# Side-chain swaps in a nanobody against an archaeal L7Ae family protein

The target is a ribosomal L7Ae/L30e/S12e/Gadd45 family protein from a DPANN group archaeon.

Target sequence: MIFADELKNLQRASKEQNIIIGSKYIKKSLLAKEIDSVFVSKNFYHQKTSLANLLISAGVKINATEMTNFELANHCRKTFPVSIVAVKSQKQ

Starting nanobody, numbered sequentially along the chain: QVQLQESGGGLVQPGGSLRLSCAASGSSVRYNNVGWYRQAPGKQREPVAISYLGGRPKYAEPVKGRFTISRDNAQNKVYLQMNSLKPEDTAVYYCWLFDLLTFESSWGQGTQVTVSS

Co-folded model of the target and the binder:
């Protein structure tokens, strides 16, 4: 479980269509400096080395939710499993 | 393989202090997110304090101003200084490490904290 205000920020970003789902799209948006933070599900295993290094060097906050990918999907208003989701930054 | 070992729990009177310690092996405190969770009888495990890599620590509202998380990167340890303890703080406290390279959570076995007269 994560802090309630962190979860609320994810839910708000989802309602505003201000999220990015999927490691490919997150990596692309990270290189464009469009990422504020990411949220990962429990056992987010398949994409850990390359994306993790990029997120760390960019200083992106990584929220470990301890949720299943189905639980995380529910908070993103998605009907498919979500293992990683990013909140987009307001940079112009 | 990541292993976390908590210590420092015990029985303390209301208003007292305890310092919890967590020794990590198989992963680095310096380069990861670390924290403390707690679970009281009949309740779900909840976050107490999290130290994000490169960020400020975050605390649960009931413990703000009373609890302080810290790291000792050289000794690979995480601490929780618990001051002004209340009976409501009675729980099993778990050390947590989130490995930012593997994206895996690791948990300690827990240490009991009991705040009672």
């Amino acid at each position: 479980m994560i802090f309630a205000d962190e979860l609320k920020n994810l839910q708000r970003a989802s309602k505003e269509q201000n999220i990015i789902i999927g490691s490919k799209y997150i990596k692309k948006s990270l290189l464009a400096k469009e990422i504020d933070s990411v949220f990962v599900s429990k056992n987010f295993y398949h994409q850990k080395t390359s994306l993790a290094n990029l997120l760390i060097s960019a200083g992106v906050k990584i929220n470990a939710t301890e949720m299943t990918n189905f639980e995380l999907a529910n908070h993103c208003r998605k009907t498919f499993p979500v293992s990683i989701v990013a909140v987009k930054s307001q940079k112009q | 393989q990541v292993q976390l070992q908590e210590s420092g729990g015990g029985l303390v009177q209301p208003g007292g202090s305890l310092r919890l310690s967590c020794a990590a092996s198989g992963s680095s405190v310096r380069y990861n997110n670390v924290g403390w969770y707690r679970q009281a009888p009949g309740k779900q495990r909840e976050p107490v304090a999290i130290s994000y890599l490169g960020g400020r620590p975050k605390y649960a509202e009931p413990v703000k101003g009373r609890f302080t998380i810290s790291r000792d990167n050289a000794q690979n340890k995480v601490y929780l200084q618990m001051n002004s303890l209340k009976p409501e703080d009675t729980a099993v406290y778990y050390c947590w490490l989130f490995d930012l390279l593997t994206f895996e959570s690791s948990w300690g076995q827990g240490t009991q904290v009991t705040v009672s007269s």

All structures here are predicted, and every binding outcome is computed from them rather than measured.

## K58R

The nanobody's K58, in CDR2, lies against target F3 and E6 and forms a salt bridge with D5. With arginine there, the mutant is predicted to underperform the parent sequence, which stays unchanged. No reliable pose emerges. Since the charge is conserved, side-chain shape may matter.

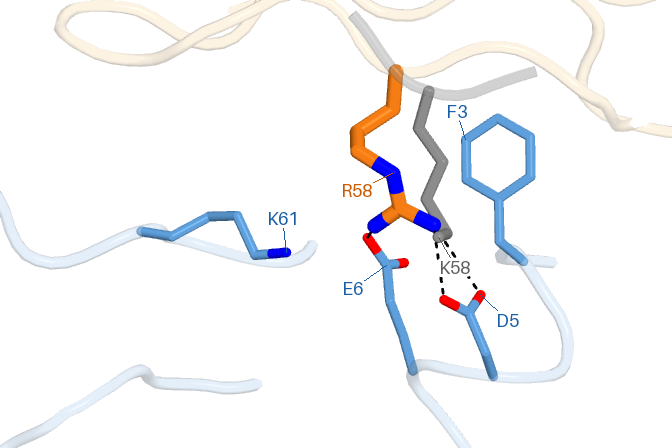
K58R near target F3, D5, E6 and K61, with the old side chain gray, the new one orange and target residues blue. Each close-up shows one of several predicted models, with close polar atoms joined by dashes; the discussion ignores those that don't recur across predictions.

## F103L

F103, in CDR3, rests on target V40, F44 and A52. In silico, a swap to leucine should leave affinity about the same, and it is not kept. Leucine still meets F44 and A52 but misses V40, and hydrogen bonds to the target backbone at M1 and I62 disappear. The contacts do not explain why this costs so little.

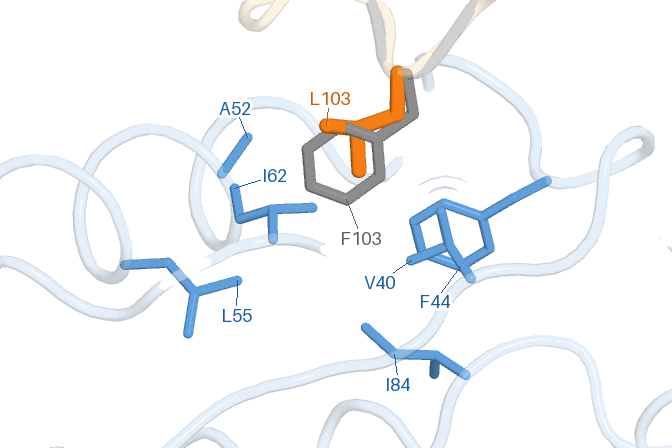
F103L beside target V40, F44 and A52.

## F98V+S105N

In CDR3, F98 covers target V40 and A64, while S105 hydrogen-bonds to target E66. Given valine and asparagine, predicted binding stays level, and the parent sequence stands. The mutant cannot be placed with confidence, so how the swaps are accommodated is unclear.

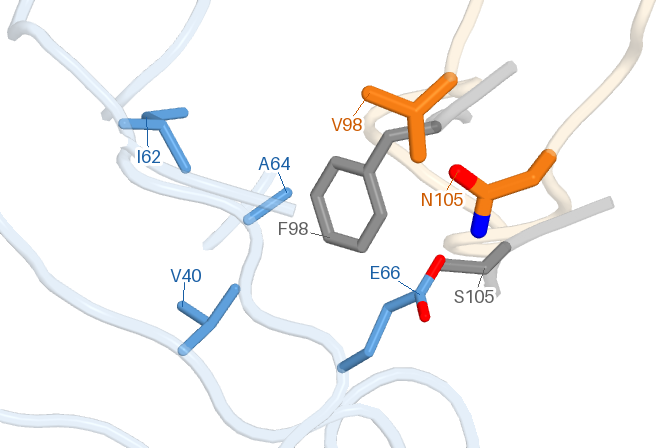
F98V+S105N with target V40, I62, A64 and E66.

## F103I

This swap puts isoleucine in place of the ring that meets target V40, F44 and A52. The mutant is expected to underperform the parent sequence and is dropped. Its pose is uncertain. Because leucine is tolerated in this same parent, isoleucine's branching near the backbone may be the difficulty.

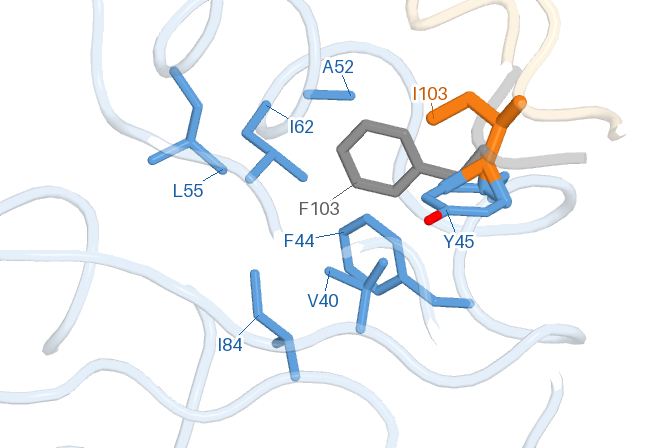
F103I among target V40, F44, A52 and L55.

## G54R

G54, in CDR2, has no lasting contact with the target. In silico, arginine here should raise affinity greatly, and G54R enters the parent sequence. R54 hydrogen-bonds to the backbone of target I56. Its long side chain probably spans a gap that glycine leaves open, offering a donor to an exposed carbonyl.

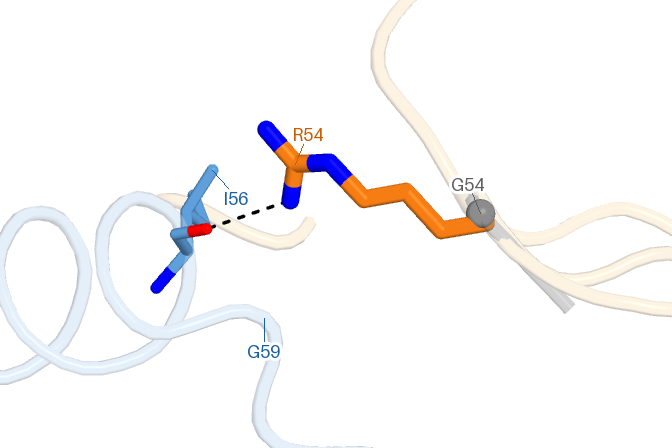
G54R near target I56 and G59.

## L53Q+R54H

In CDR2, L53 grazes target I56 and R54 bonds to that residue's backbone. Given glutamine and histidine, modelled binding drops, so neither is kept. Q53 finds no steady partner, and H54 only brushes target I56 and G59, although nanobody E104 gains contact with target Y45. The lost hydrogen bond is a plausible cause, but the two swaps cannot be separated.

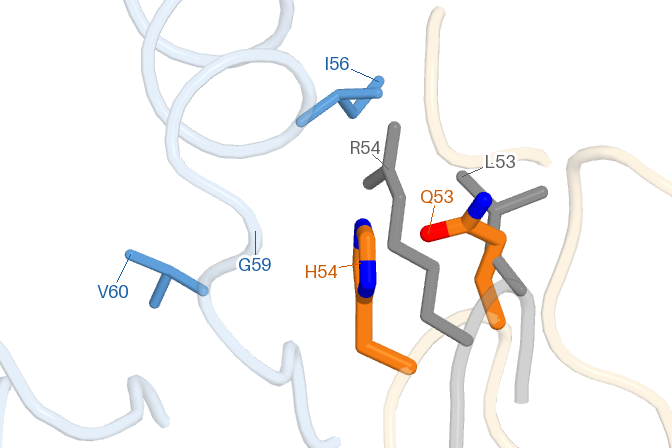
L53Q+R54H with target I56, G59 and V60.

## Y52M+Y59F

Two CDR2 tyrosines change: Y52, which leans on target K61, and Y59, which skims target F3. The mutant is predicted to fall far short of the parent sequence and is discarded. It yields no dependable pose. Losing the ring against the lysine's aliphatic stem may hurt, as may losing the Y59 hydroxyl.

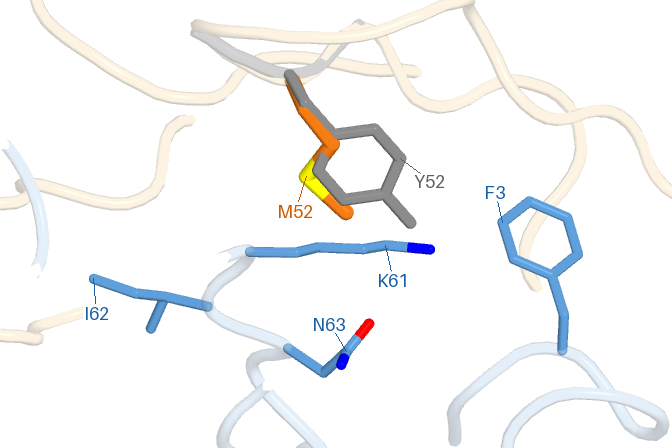
Y52M laid onto the earlier design's pose, near target F3, K61, I62 and N63.

## N33G+F98S

N33, in CDR1, hydrogen-bonds to the backbone of target I62, and F98 covers target V40 and A64. In silico, glycine and serine should lower affinity sharply, so the parent sequence holds. The new contacts cannot be read reliably. Removing both a backbone partner and a hydrophobic cover probably leaves the target's strands poorly engaged.

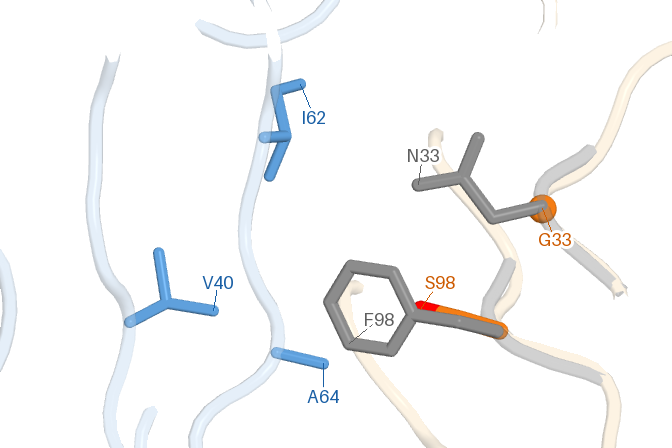
N33G+F98S laid onto the earlier design's pose, with target V40, I62 and A64.

## N33Q+F98W

The same positions, facing target I62, V40 and A64, now take glutamine and tryptophan. Predicted binding rises, and both swaps are carried forward. Q33 preserves the backbone hydrogen bond, while W98 reaches target I62 as well as V40 and A64. Nanobody L100 and F103 give up their contact with I62. The broader ring may cover this patch better, though neither swap is tested alone.

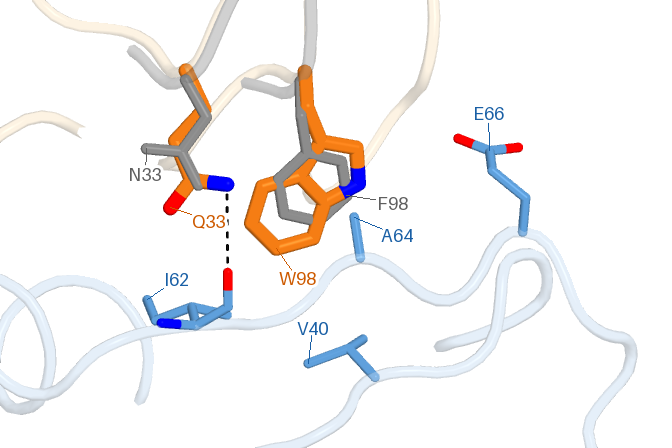
N33Q+F98W beside target V40, I62 and A64.

## L101I

L101, in CDR3, lightly touches target H46, A52, N53 and I56. The isoleucine mutant is predicted to match the parent sequence and is not adopted. I101 is just as loosely engaged, near target H46, T49, A52 and N53, which suggests a peripheral position.

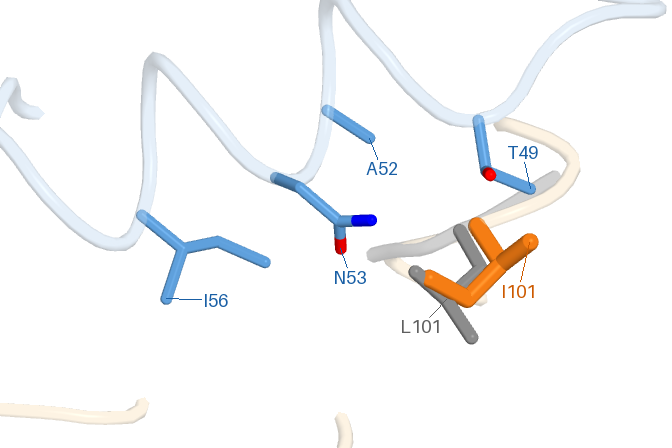
L101I near target T49, A52, N53 and I56.

## L100Y

L100, also in CDR3, sits against I56 on a target helix. In silico, tyrosine should not appreciably alter affinity, so leucine remains. Y100 contacts both target I56 and I62. Leucine may already supply most of the useful hydrophobic burial.

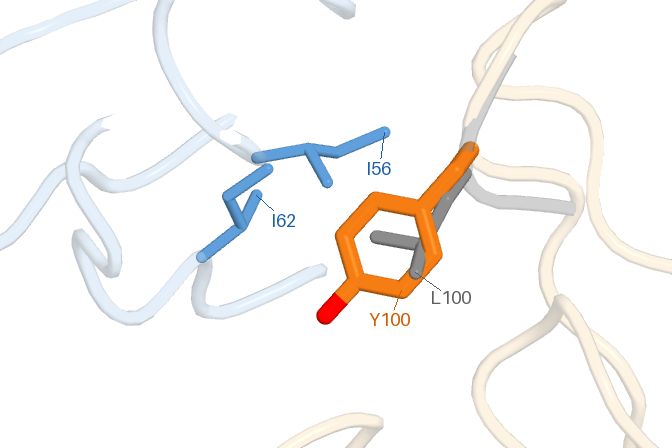
L100Y with target I56 and I62.

## Y31T+P57T

Neither Y31 in CDR1 nor P57 in CDR2 touches the target consistently. With threonine at both, computed binding rises, and the pair joins the parent sequence.

The threonines make no steady contact either, but the interface shifts. Nanobody Q33 now presses on target I62, L53 settles on target I56, and R54 bonds to the backbone of target S57. Meanwhile, nanobody W96 and S105 lose their hydrogen bonds to target E66, and F103 leaves target A52. An indirect effect on loop shape is plausible, from either swap or both.

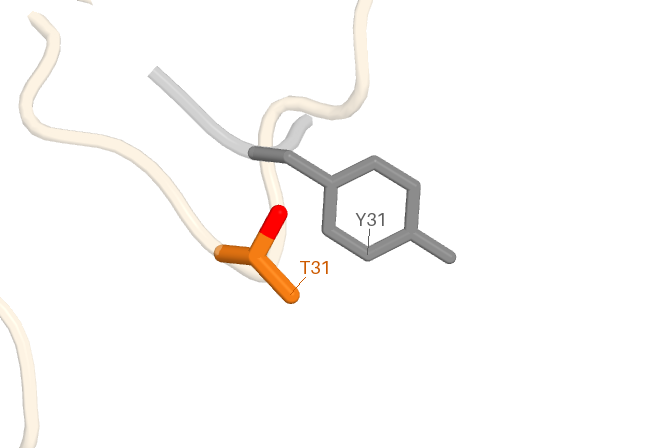
Y31T, with no target residue close enough to be drawn.

## K58E

K58 now lies on target F3 and E6, forms salt bridges with D5 and E6, and sits near the like charge of target K61. The glutamate mutant is predicted to underperform the parent sequence, so lysine stays. E58 keeps the packing and pairs with K61, but puts negative charge beside E6. Nanobody R56 also pairs with target D36 while nearing K61. In this background, the new pairings apparently fail to repay the lost ones.

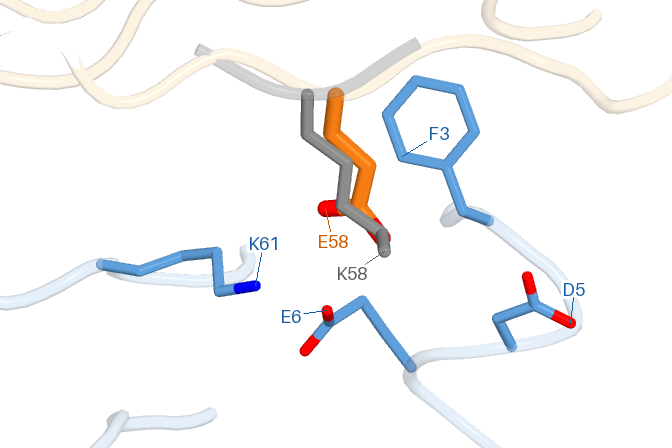
K58E among target F3, D5, E6 and K61.

## Q33M+L101V

Q33 rests on target I62 and bonds to its backbone, while L101 grazes target H46, A52 and I56. In silico, methionine and valine should lower affinity, and both are set aside. M33 merely brushes target I62 and A64, and V101 skims target T49. Hydrogen bonds to target E66 return, but K58 loses its salt bridge with target E6. Methionine's lack of an amide to pair with the strand is a likely cause, though valine may contribute.

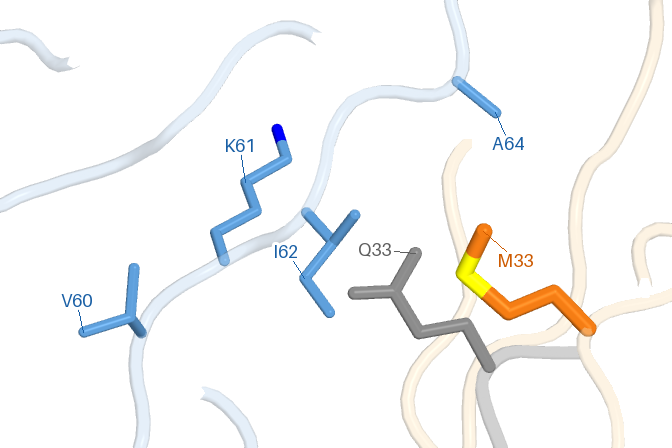
Q33M near target V60, K61, I62 and A64.

## F103L in the current parent sequence

F103 now nestles among target V40, F44, H46 and L55. Given leucine, predicted binding drops, and phenylalanine is retained. L103 holds only F44 and H46, while elsewhere R54 gains a bond to the backbone of target A58 and L101 meets target I56. The same swap is neutral in the starting design, so the ring may matter more in its present seat.

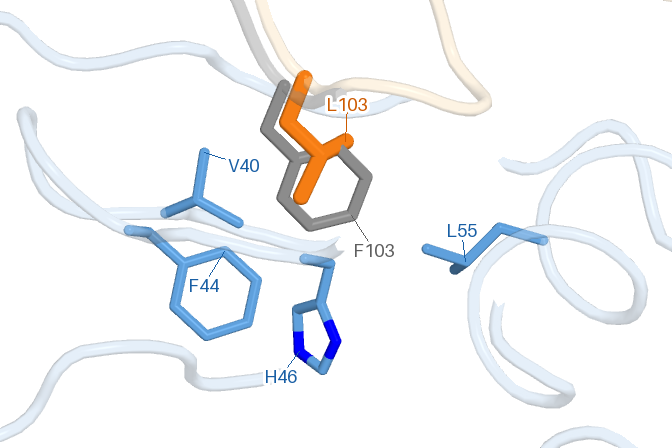
F103L beside target V40, F44, H46 and L55.

## K58E+W98F

K58 pairs with target D5 and E6, and W98 spans target V40, I62 and A64. With glutamate and phenylalanine, the mutant is predicted to match the parent sequence, which is kept. E58 again pairs with target K61 and sits near E6, while F98 misses target V40. Since K58E alone is unfavorable, W98F seems to offset it, but the contacts do not show how.

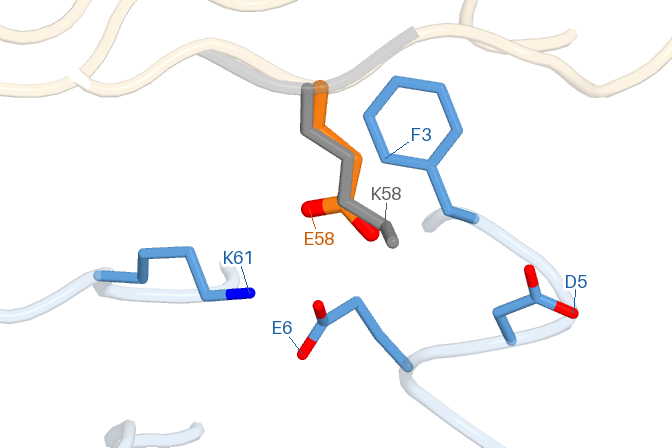
K58E from K58E+W98F, with target F3, D5, E6 and K61.

## The resulting design

The best design carries Y31T+N33Q+G54R+P57T+F98W. It is predicted to bind far better than the starting nanobody, and its interface is modelled with confidence.

Final sequence: QVQLQESGGGLVQPGGSLRLSCAASGSSVRTNQVGWYRQAPGKQREPVAISYLRGRTKYAEPVKGRFTISRDNAQNKVYLQMNSLKPEDTAVYYCWLWDLLTFESSWGQGTQVTVSS

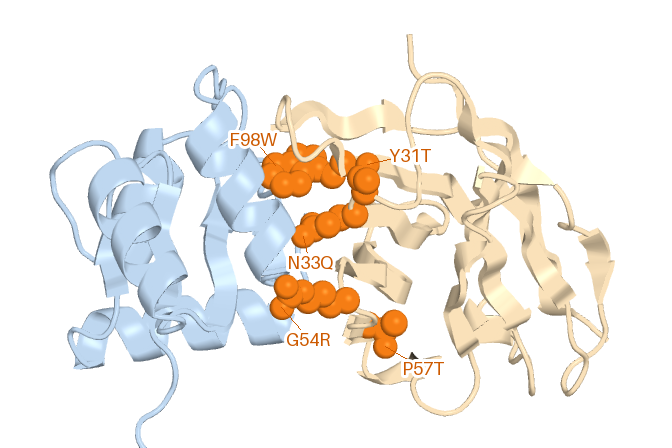
The whole final complex, with the target pale blue, the nanobody pale orange and side chains that differ from the start as orange spheres.

## What this target wants from a binder

The predictions favor hydrophobic cover combined with hydrogen bonds to the target's backbone. On the nanobody, that means an amide at 33 for target I62 and arginine at 54 for the helix end around target I56 and S57. Phenylalanine suits 103, against target V40, F44, H46 and L55. Position 98 appears to want a hydrophobic side chain over target V40, I62 and A64, though tryptophan is not shown to be essential. Leucine or tyrosine serves at 100.

Nanobody Y37, P47 and I50, never varied here, cover the target's N-terminus. Lysine is the safest choice at 58, beside target D5 and E6. Y52 rests on target K61 and L53 on target I56, while threonines at 31 and 57 are favored as a pair despite making no steady contact.

The predictions argue against smaller aliphatic residues at 103 and against arginine or glutamate alone at 58. They also disfavor the paired swaps that remove the amide at 33, the arginine at 54 or the tyrosines at 52 and 59.